# Nanobody variants against a Planctomycetales HPr domain-containing protein

The target is an HPr domain-containing protein from Planctomycetales; the binder is a nanobody. Each chain is numbered sequentially from its first residue, so the nanobody numbers follow no antibody scheme.

Target sequence: METGNQPKATRAVEVKNPQGLHLRPGEAFARTASEFKSTIEVISGDRRVDGKSLLDIATLGASQGTQLEIEAHGPDAEVAVEVLAKIVETTSVDELTKEP

Starting nanobody: QVQLQESGGGLVQAGDSLRLSCAASGRTSSILTVGWFRQAPGKEREFVAGIYWYGGIAHYADFVKGRFTISRDNVKNTVYLQMNSLKPEDTAVYYCAAKTFIPGSSTGETEKYWGQGTQVTVSS

Here is the predicted structure of the unmutated complex.
Amino acid sequence: METGNQPKATRAVEVKNPQGLHLRPGEAFARTASEFKSTIEVISGDRRVDGKSLLDIATLGASQGTQLEIEAHGPDAEVAVEVLAKIVETTSVDELTKEP
Amino acid sequence: QVQLQESGGGLVQAGDSLRLSCAASGRTSSILTVGWFRQAPGKEREFVAGIYWYGGIAHYADFVKGRFTISRDNVKNTVYLQMNSLKPEDTAVYYCAAKTFIPGSSTGETEKYWGQGTQVTVSS
Repeated sequence: METGNQPKATRAVEVKNPQGLHLRPGEAFARTASEFKSTIEVISGDRRVDGKSLLDIATLGASQGTQLEIEAHGPDAEVAVEVLAKIVETTSVDELTKEP
Repeated sequence: QVQLQESGGGLVQAGDSLRLSCAASGRTSSILTVGWFRQAPGKEREFVAGIYWYGGIAHYADFVKGRFTISRDNVKNTVYLQMNSLKPEDTAVYYCAAKTFIPGSSTGETEKYWGQGTQVTVSS
């Protein structure tokens, strides 16, 4: 079974979290990515890392303002990129506490 | 579309516990967050606790931290609010709300859905 035939989704995003993808935001990203069946990769310039690996995310060094691309391949790829983009663009507190 | 149904409210005495449930149905795969909000008579609706549908990261309002626990069961598509050490000031209608992405959309817009509410009354 070839990965290239599975659903693919990509989402370009800017890191808006003041702490970037360090400590809590990086852990949140990797933990959330791990719940999806799709493969998840994060691209920053020339670097491409496993989005499910906390170590890989930490070594990416993505600070506030960094432009990233989230790429997913698999049956839940579209959901995965949307959810993960929210983590990169906001803190979990901001997203959870907003009223409709 | 997503529908939310709260349950588990009731009349209890101060110090008691209750567990609220928020059962989601419909396009539940598009859910991003589920939150509990409450509204007492004559007051504005306020955030109580929230959780990401995926990943399960949770946050609590300062006034309830330590007494309430939010959790999820994605097999049952249900979010729970365990409320311990209830106080008369916790008396309110409790609502669950979900934020969803729009399937097939590239805009990143979200839709919001509310349950009908469940009454919690805590007598002194």

Every structure and every effect on binding described here is a model's plausible guess, not a measurement.

1. The first variant is I51F/F101L, with one mutation in CDR2 and one in CDR3. It comes out behind in the prediction, by a plain margin. In the starting design, I51 only grazes target L96, while F101 lies against target V79 and E82. The model finds no trustworthy placement for either new side chain. Leucine lacks the aromatic ring of F101, which may matter, but the two mutations arrive together and their effects can't be separated. The starting design remains the working design.

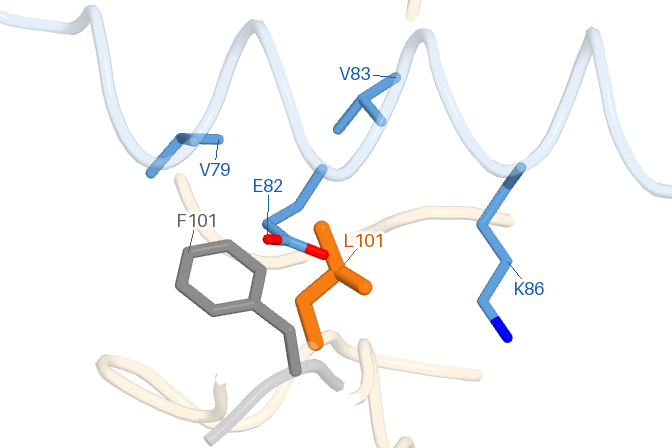
Close-up of F101L, with the old binder side chain in gray, the new one in orange and target residues V79, E82, V83 and K86 in blue. Here and below, any dashes link polar atoms that lie close in one sampled model; some don't hold up in repeat predictions, and the text doesn't count them.

2. S29D puts an acid in CDR1. The modelled interface is about as good as before. Both S29 and D29 make only slight contact with target V79, and although the backbone of binder G108 gains a hydrogen bond to target K86, the ranking hardly moves. The new charge probably counts for little because it has no charged partner in the model. The working design is unchanged.

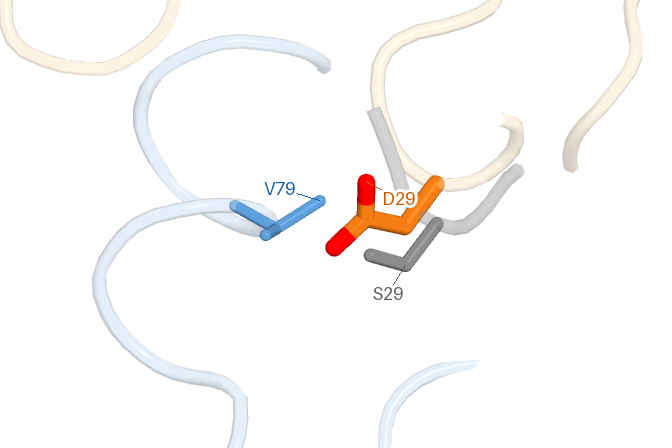
Close-up of S29D in the binder, with target residue V79.

3. L32I, also in CDR1, swaps one aliphatic side chain for another of the same size. In the prediction it is level with the working design. L32 rests on target V83 and K86; I32 keeps the K86 contact and loses the one with V83. The likely reason for so small an effect is that the greasy character and bulk are preserved. L32 stays.

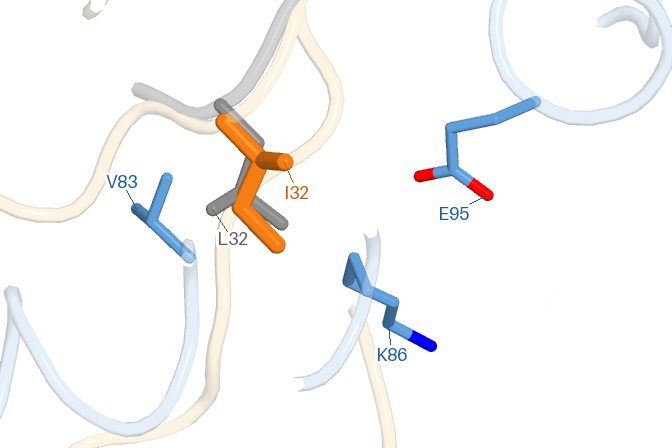
Close-up of L32I in the binder, with target residues V83, K86 and E95.

4. K99R exchanges one positive side chain in CDR3 for a larger one. This variant comes out far ahead in the prediction. K99 forms a salt bridge with target E95 and a hydrogen bond to that residue's backbone, and R99 keeps both. It also lies against target K98, despite sitting near the like charges of K86 and K98. Elsewhere, binder H59 now touches L96 and the backbone of G108 bonds to K86. Arginine's greater size probably helps it cover more of the target while still pairing with E95. The working design now carries K99R.

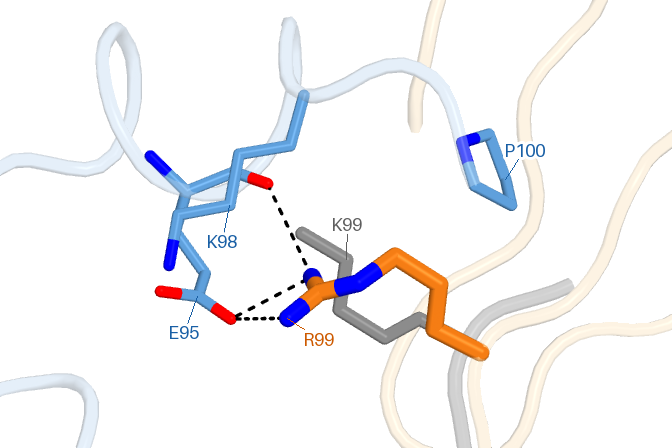
Close-up of K99R in the binder, with target residues E95, K98 and P100.

5. G55E gives a CDR2 glycine a long acidic side chain. The modelled interface deteriorates badly. The backbone of G55 hydrogen-bonds to target E35, and with glutamate the model no longer places this residue reliably. Glutamate adds both bulk and a negative charge close to acidic E35, and either could be responsible. G55 is kept.

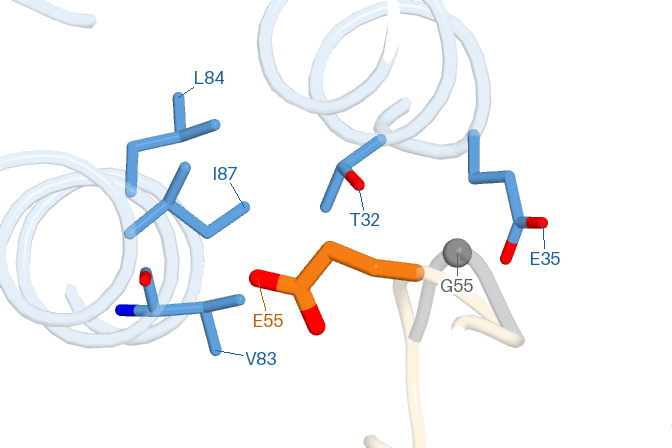
Close-up of G55E, the variant laid onto the earlier design's pose, with target residues T32, E35, V83, L84 and I87.

6. G50A adds a single methyl group at another CDR2 glycine. Much worse, says the prediction. G50 merely brushes target L96, whereas A50 lies against T97, and the whole pose shifts. Binder F47 loses L96, and Y52 trades S92 and E95 for V93; I57 reaches R31 and T110 reaches K86, without making up the difference. There may simply be no room here for even a small side chain. The working design still has G50.

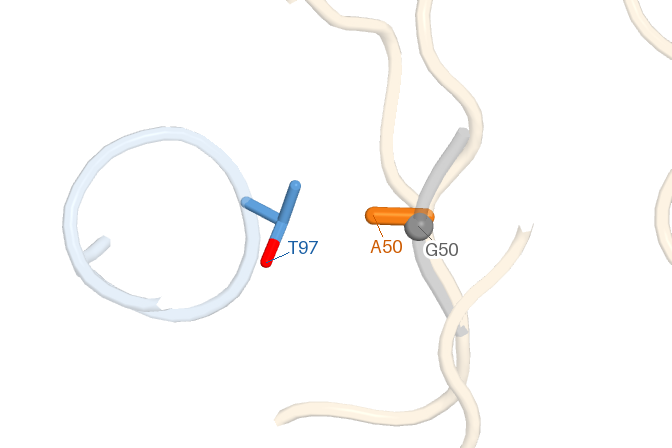
Close-up of G50A, the old binder laid onto the new pose, with target residue T97.

7. Y54I/K112L replaces a CDR2 tyrosine and a CDR3 lysine with aliphatic residues. The variant falls far behind in the prediction. Y54 lies against target F36, V79 and V83, and K112 against target P100; neither replacement is placed with confidence. Losing the aromatic ring beside F36 is a plausible cause, but the pairing leaves the share of each mutation open. Neither is carried forward.

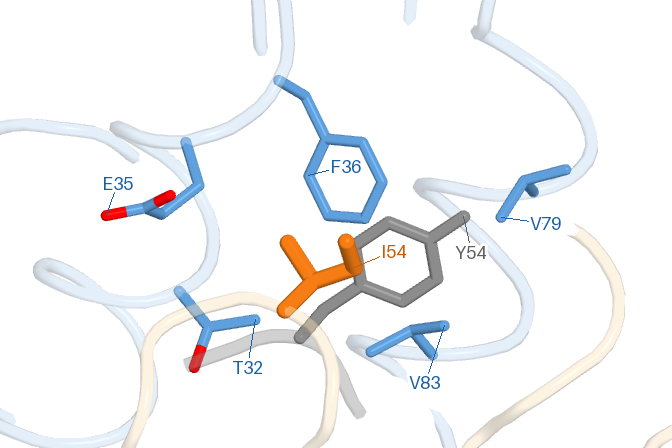
Close-up of Y54I in the binder, with target residues T32, E35, F36, V79 and V83.

8. A97Y places a large aromatic side chain at the base of CDR3. A large drop follows in the modelled interface. A97 makes slight contact with target P100, and Y97 makes equally slight contact with L96. Meanwhile binder L32 loses V83, H59 loses L96 and R99 loses K98. The added bulk probably disturbs its surroundings without earning a solid contact of its own. A97 stays in the working design.

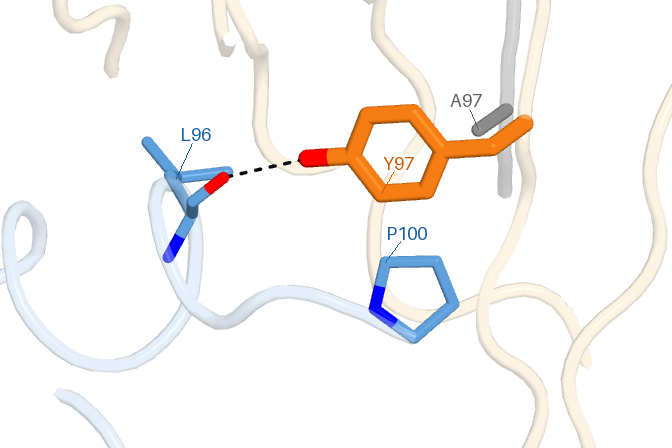
Close-up of A97Y in the binder, with target residues L96 and P100.

9. G108S adds a small polar side chain in CDR3. It ranks plainly behind the working design in the prediction. The backbone of G108 hydrogen-bonds to target K86; S108 keeps only faint contact with K86 and E89. Binder Y52 also loses S92 and E95, and H59 loses L96, while the backbone of G55 gains a bond to R31. The extra side chain, though small, may be unwelcome at this spot. The glycine is retained.

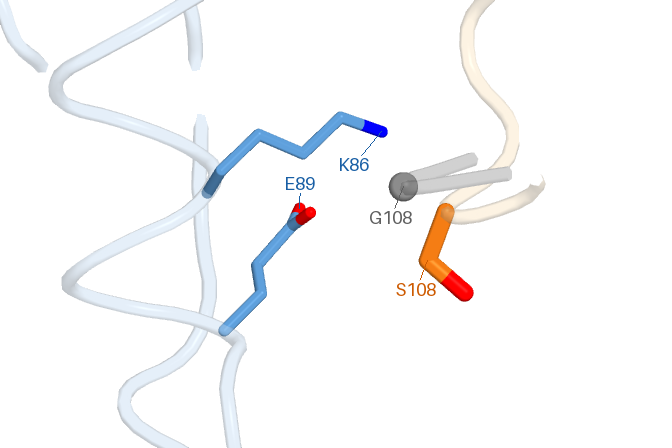
Close-up of G108S, the old binder laid onto the new pose, with target residues K86 and E89.

10. G55Y/T107Q pairs a bulky aromatic in CDR2 with a longer polar side chain in CDR3. The prediction puts it far behind. The G55 backbone bond to target E35 is no longer modelled reliably, and neither is position 107, where T107 had only a marginal contact with target R11. Tyrosine's size is a reasonable suspect, since G55 has no side chain at all, but T107Q can't be ruled out as a contributor. The working design stands.

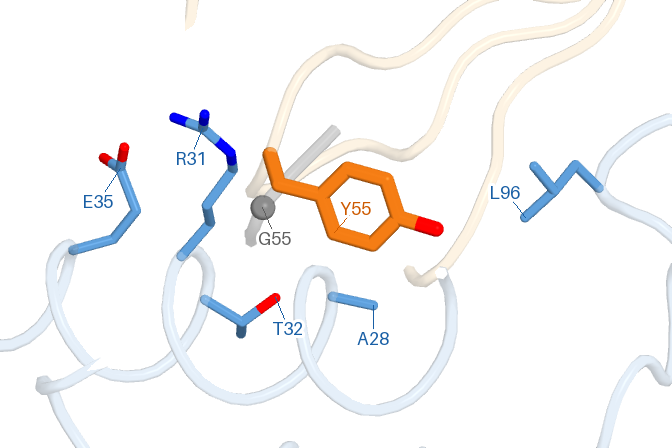
Close-up of G55Y in the binder, with target residues A28, R31, T32, E35 and L96.

11. Y54N/R99G removes an aromatic ring from CDR2 and a positive charge from CDR3. The modelled interface becomes much worse. Y54 covers target F36, V79 and V83, while R99 pairs with E95 and rests on K98; the model is unsure of both replacements. Glycine can't supply the charge that pairs with E95, and asparagine is smaller and more polar than tyrosine, so both changes plausibly hurt. How much each contributes is unknown. Y54 and R99 remain.

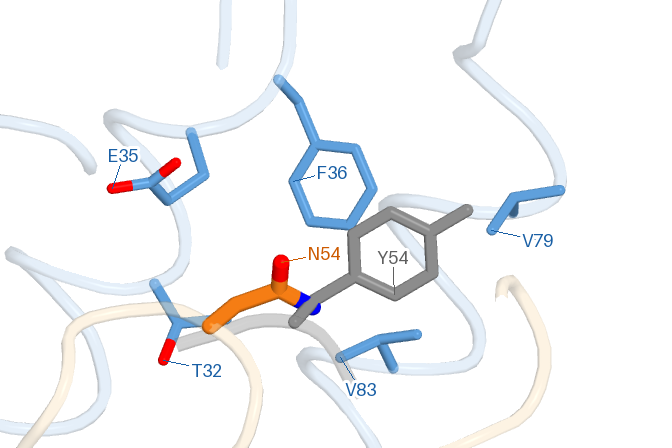
Close-up of Y54N in the binder, with target residues T32, E35, F36, V79 and V83.

12. I51T/G108L makes a CDR2 side chain more polar and gives a CDR3 glycine a greasy one. In the prediction this variant trails by a wide margin. T51 grazes target L96 just as I51 does. L108 keeps the backbone bond to K86 and adds contact with E89, yet R99 loses its hydrogen bond to the backbone of E95 and its contact with K98. Bulk at position 108 may be what disturbs the loop, though the double change leaves that unproven. Both mutations are dropped.

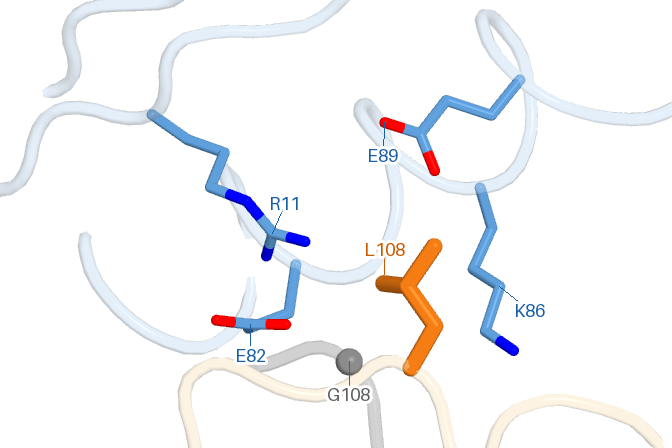
Close-up of G108L in the binder, with target residues R11, E82, K86 and E89.

13. S106G strips a small side chain from CDR3. The variant comes out ahead in the prediction, by a plain margin. Position 106 makes the same slight contact with target R11 and E82 either way. Nearby, the backbone of G108 gains a bond to E82 while that of G104 loses one to E78. One bond gained for one lost doesn't explain the improvement. S106G joins K99R in the working design.

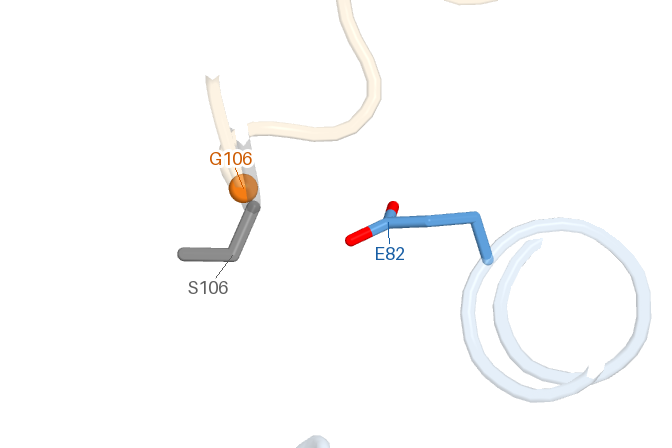
Close-up of S106G in the binder, with target residue E82.

14. A58T/T100S changes a CDR2 alanine to threonine and a CDR3 threonine to serine. The modelled interface improves plainly. T58 touches target L96 as lightly as A58 does, and position 100 has no steady target contact before or after. The backbone of G55 gains a bond to R31, but the contacts don't show which mutation helps. Both are carried forward together.

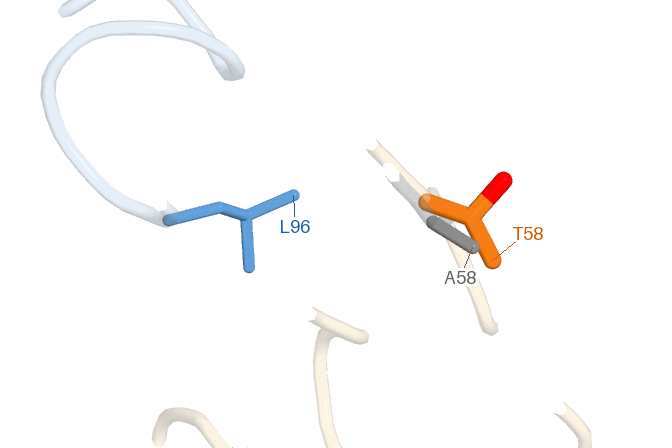
Close-up of A58T in the binder, with target residue L96.

15. I51V trims a CDR2 side chain slightly. No real change appears in the prediction. V51 makes the same light contact with target L96 as I51, which fits so mild a swap between two greasy residues. I51 is kept.

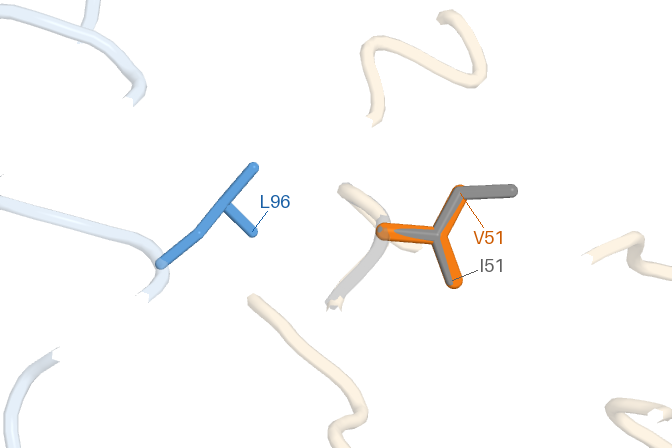
Close-up of I51V in the binder, with target residue L96.

16. R99E reverses the charge at this CDR3 position. The variant drops far behind in the prediction. R99 has its salt bridge and hydrogen bond with target E95; E99 instead sits near E95 as a like charge and forms a salt bridge with K86. Binder L32 and Y52 both lose E95, and F101 exchanges V83 for V79. Repulsion from E95 probably outweighs the new pairing with K86. The arginine stays.

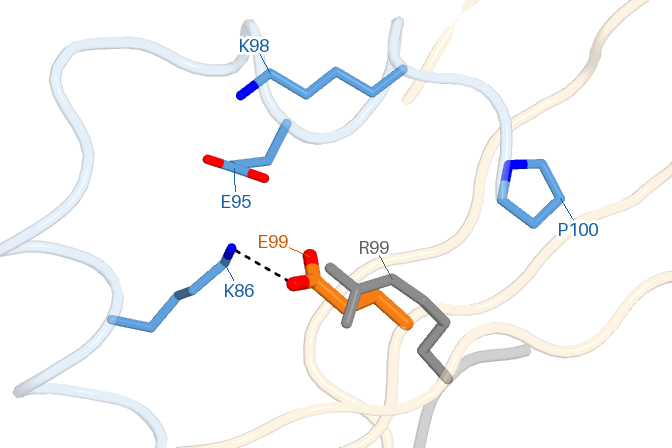
Close-up of R99E in the binder, with target residues K86, E95, K98 and P100.

17. I57K replaces a greasy CDR2 side chain with a charged one. It is predicted to be far worse. I57 lies against target A28, while K57 holds no steady contact. Y52 loses S92 and E95, and R99 loses its hydrogen bond to the backbone of E95. A charged group is probably a poor substitute beside nonpolar A28. The working design keeps I57.

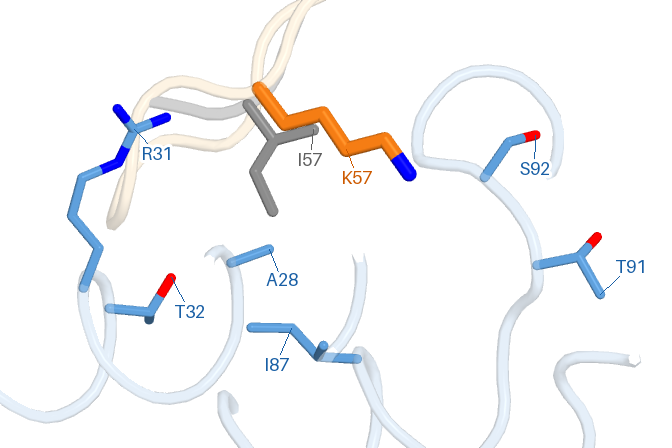
Close-up of I57K in the binder, with target residues A28, R31, T32, I87, T91 and S92.

18. G55D sets a short acid in CDR2. The modelled interface deteriorates sharply. The backbone of G55 bonds to target R31 and E35, and the model can't place D55 with any confidence. As a side chain where glycine has none, and an acid near E35, aspartate has two likely drawbacks. G55 is retained.

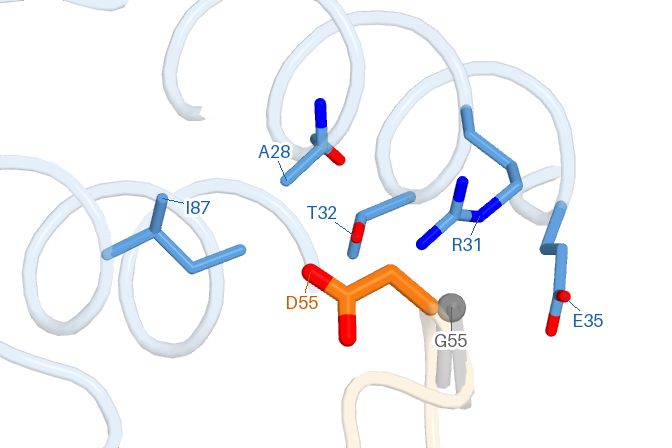
Close-up of G55D, the variant laid onto the earlier design's pose, with target residues A28, R31, T32, E35 and I87.

The overall best is the working design with K99R/S106G/A58T/T100S, predicted to be far better than the starting nanobody.

Final nanobody: QVQLQESGGGLVQAGDSLRLSCAASGRTSSILTVGWFRQAPGKEREFVAGIYWYGGITHYADFVKGRFTISRDNVKNTVYLQMNSLKPEDTAVYYCAARSFIPGSGTGETEKYWGQGTQVTVSS

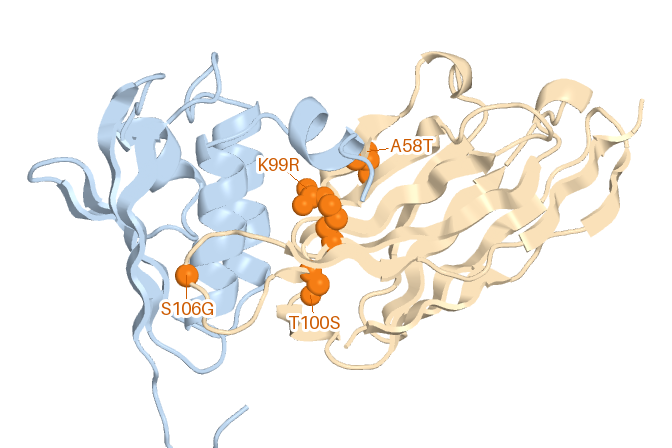
The whole final complex, with the target in pale blue, the binder in pale orange and the side chains that differ from the start as orange spheres.

What this target wants from a binder, as far as the predictions go, is a positive side chain facing E95, greasy and aromatic cover, and glycines where the chains run close. Position 99 is the clearest case: arginine is favored over lysine, and glutamate is strongly disfavored. At position 57, a greasy residue beside A28 is favored over lysine. Position 32 accepts leucine or isoleucine, and position 51 isoleucine or valine.

Y54 covers F36, V79 and V83, and F101 lies against E82, V83 and K86. Keeping both aromatics looks sensible, but they were replaced only alongside other mutations, so the evidence is suggestive. Y52, H59, F47 and W114 also make contacts in the final model, but were never varied.

Glycine is favored at 50, 55 and 108: every side chain tried there ranks behind, though some came in pairs. It is also favored over serine at 106. The predictions advise against acids at 55 and 99, near E35 and E95, and against a bulky tyrosine at 97. The benefit of A58T/T100S belongs to the pair until each mutation is tried alone.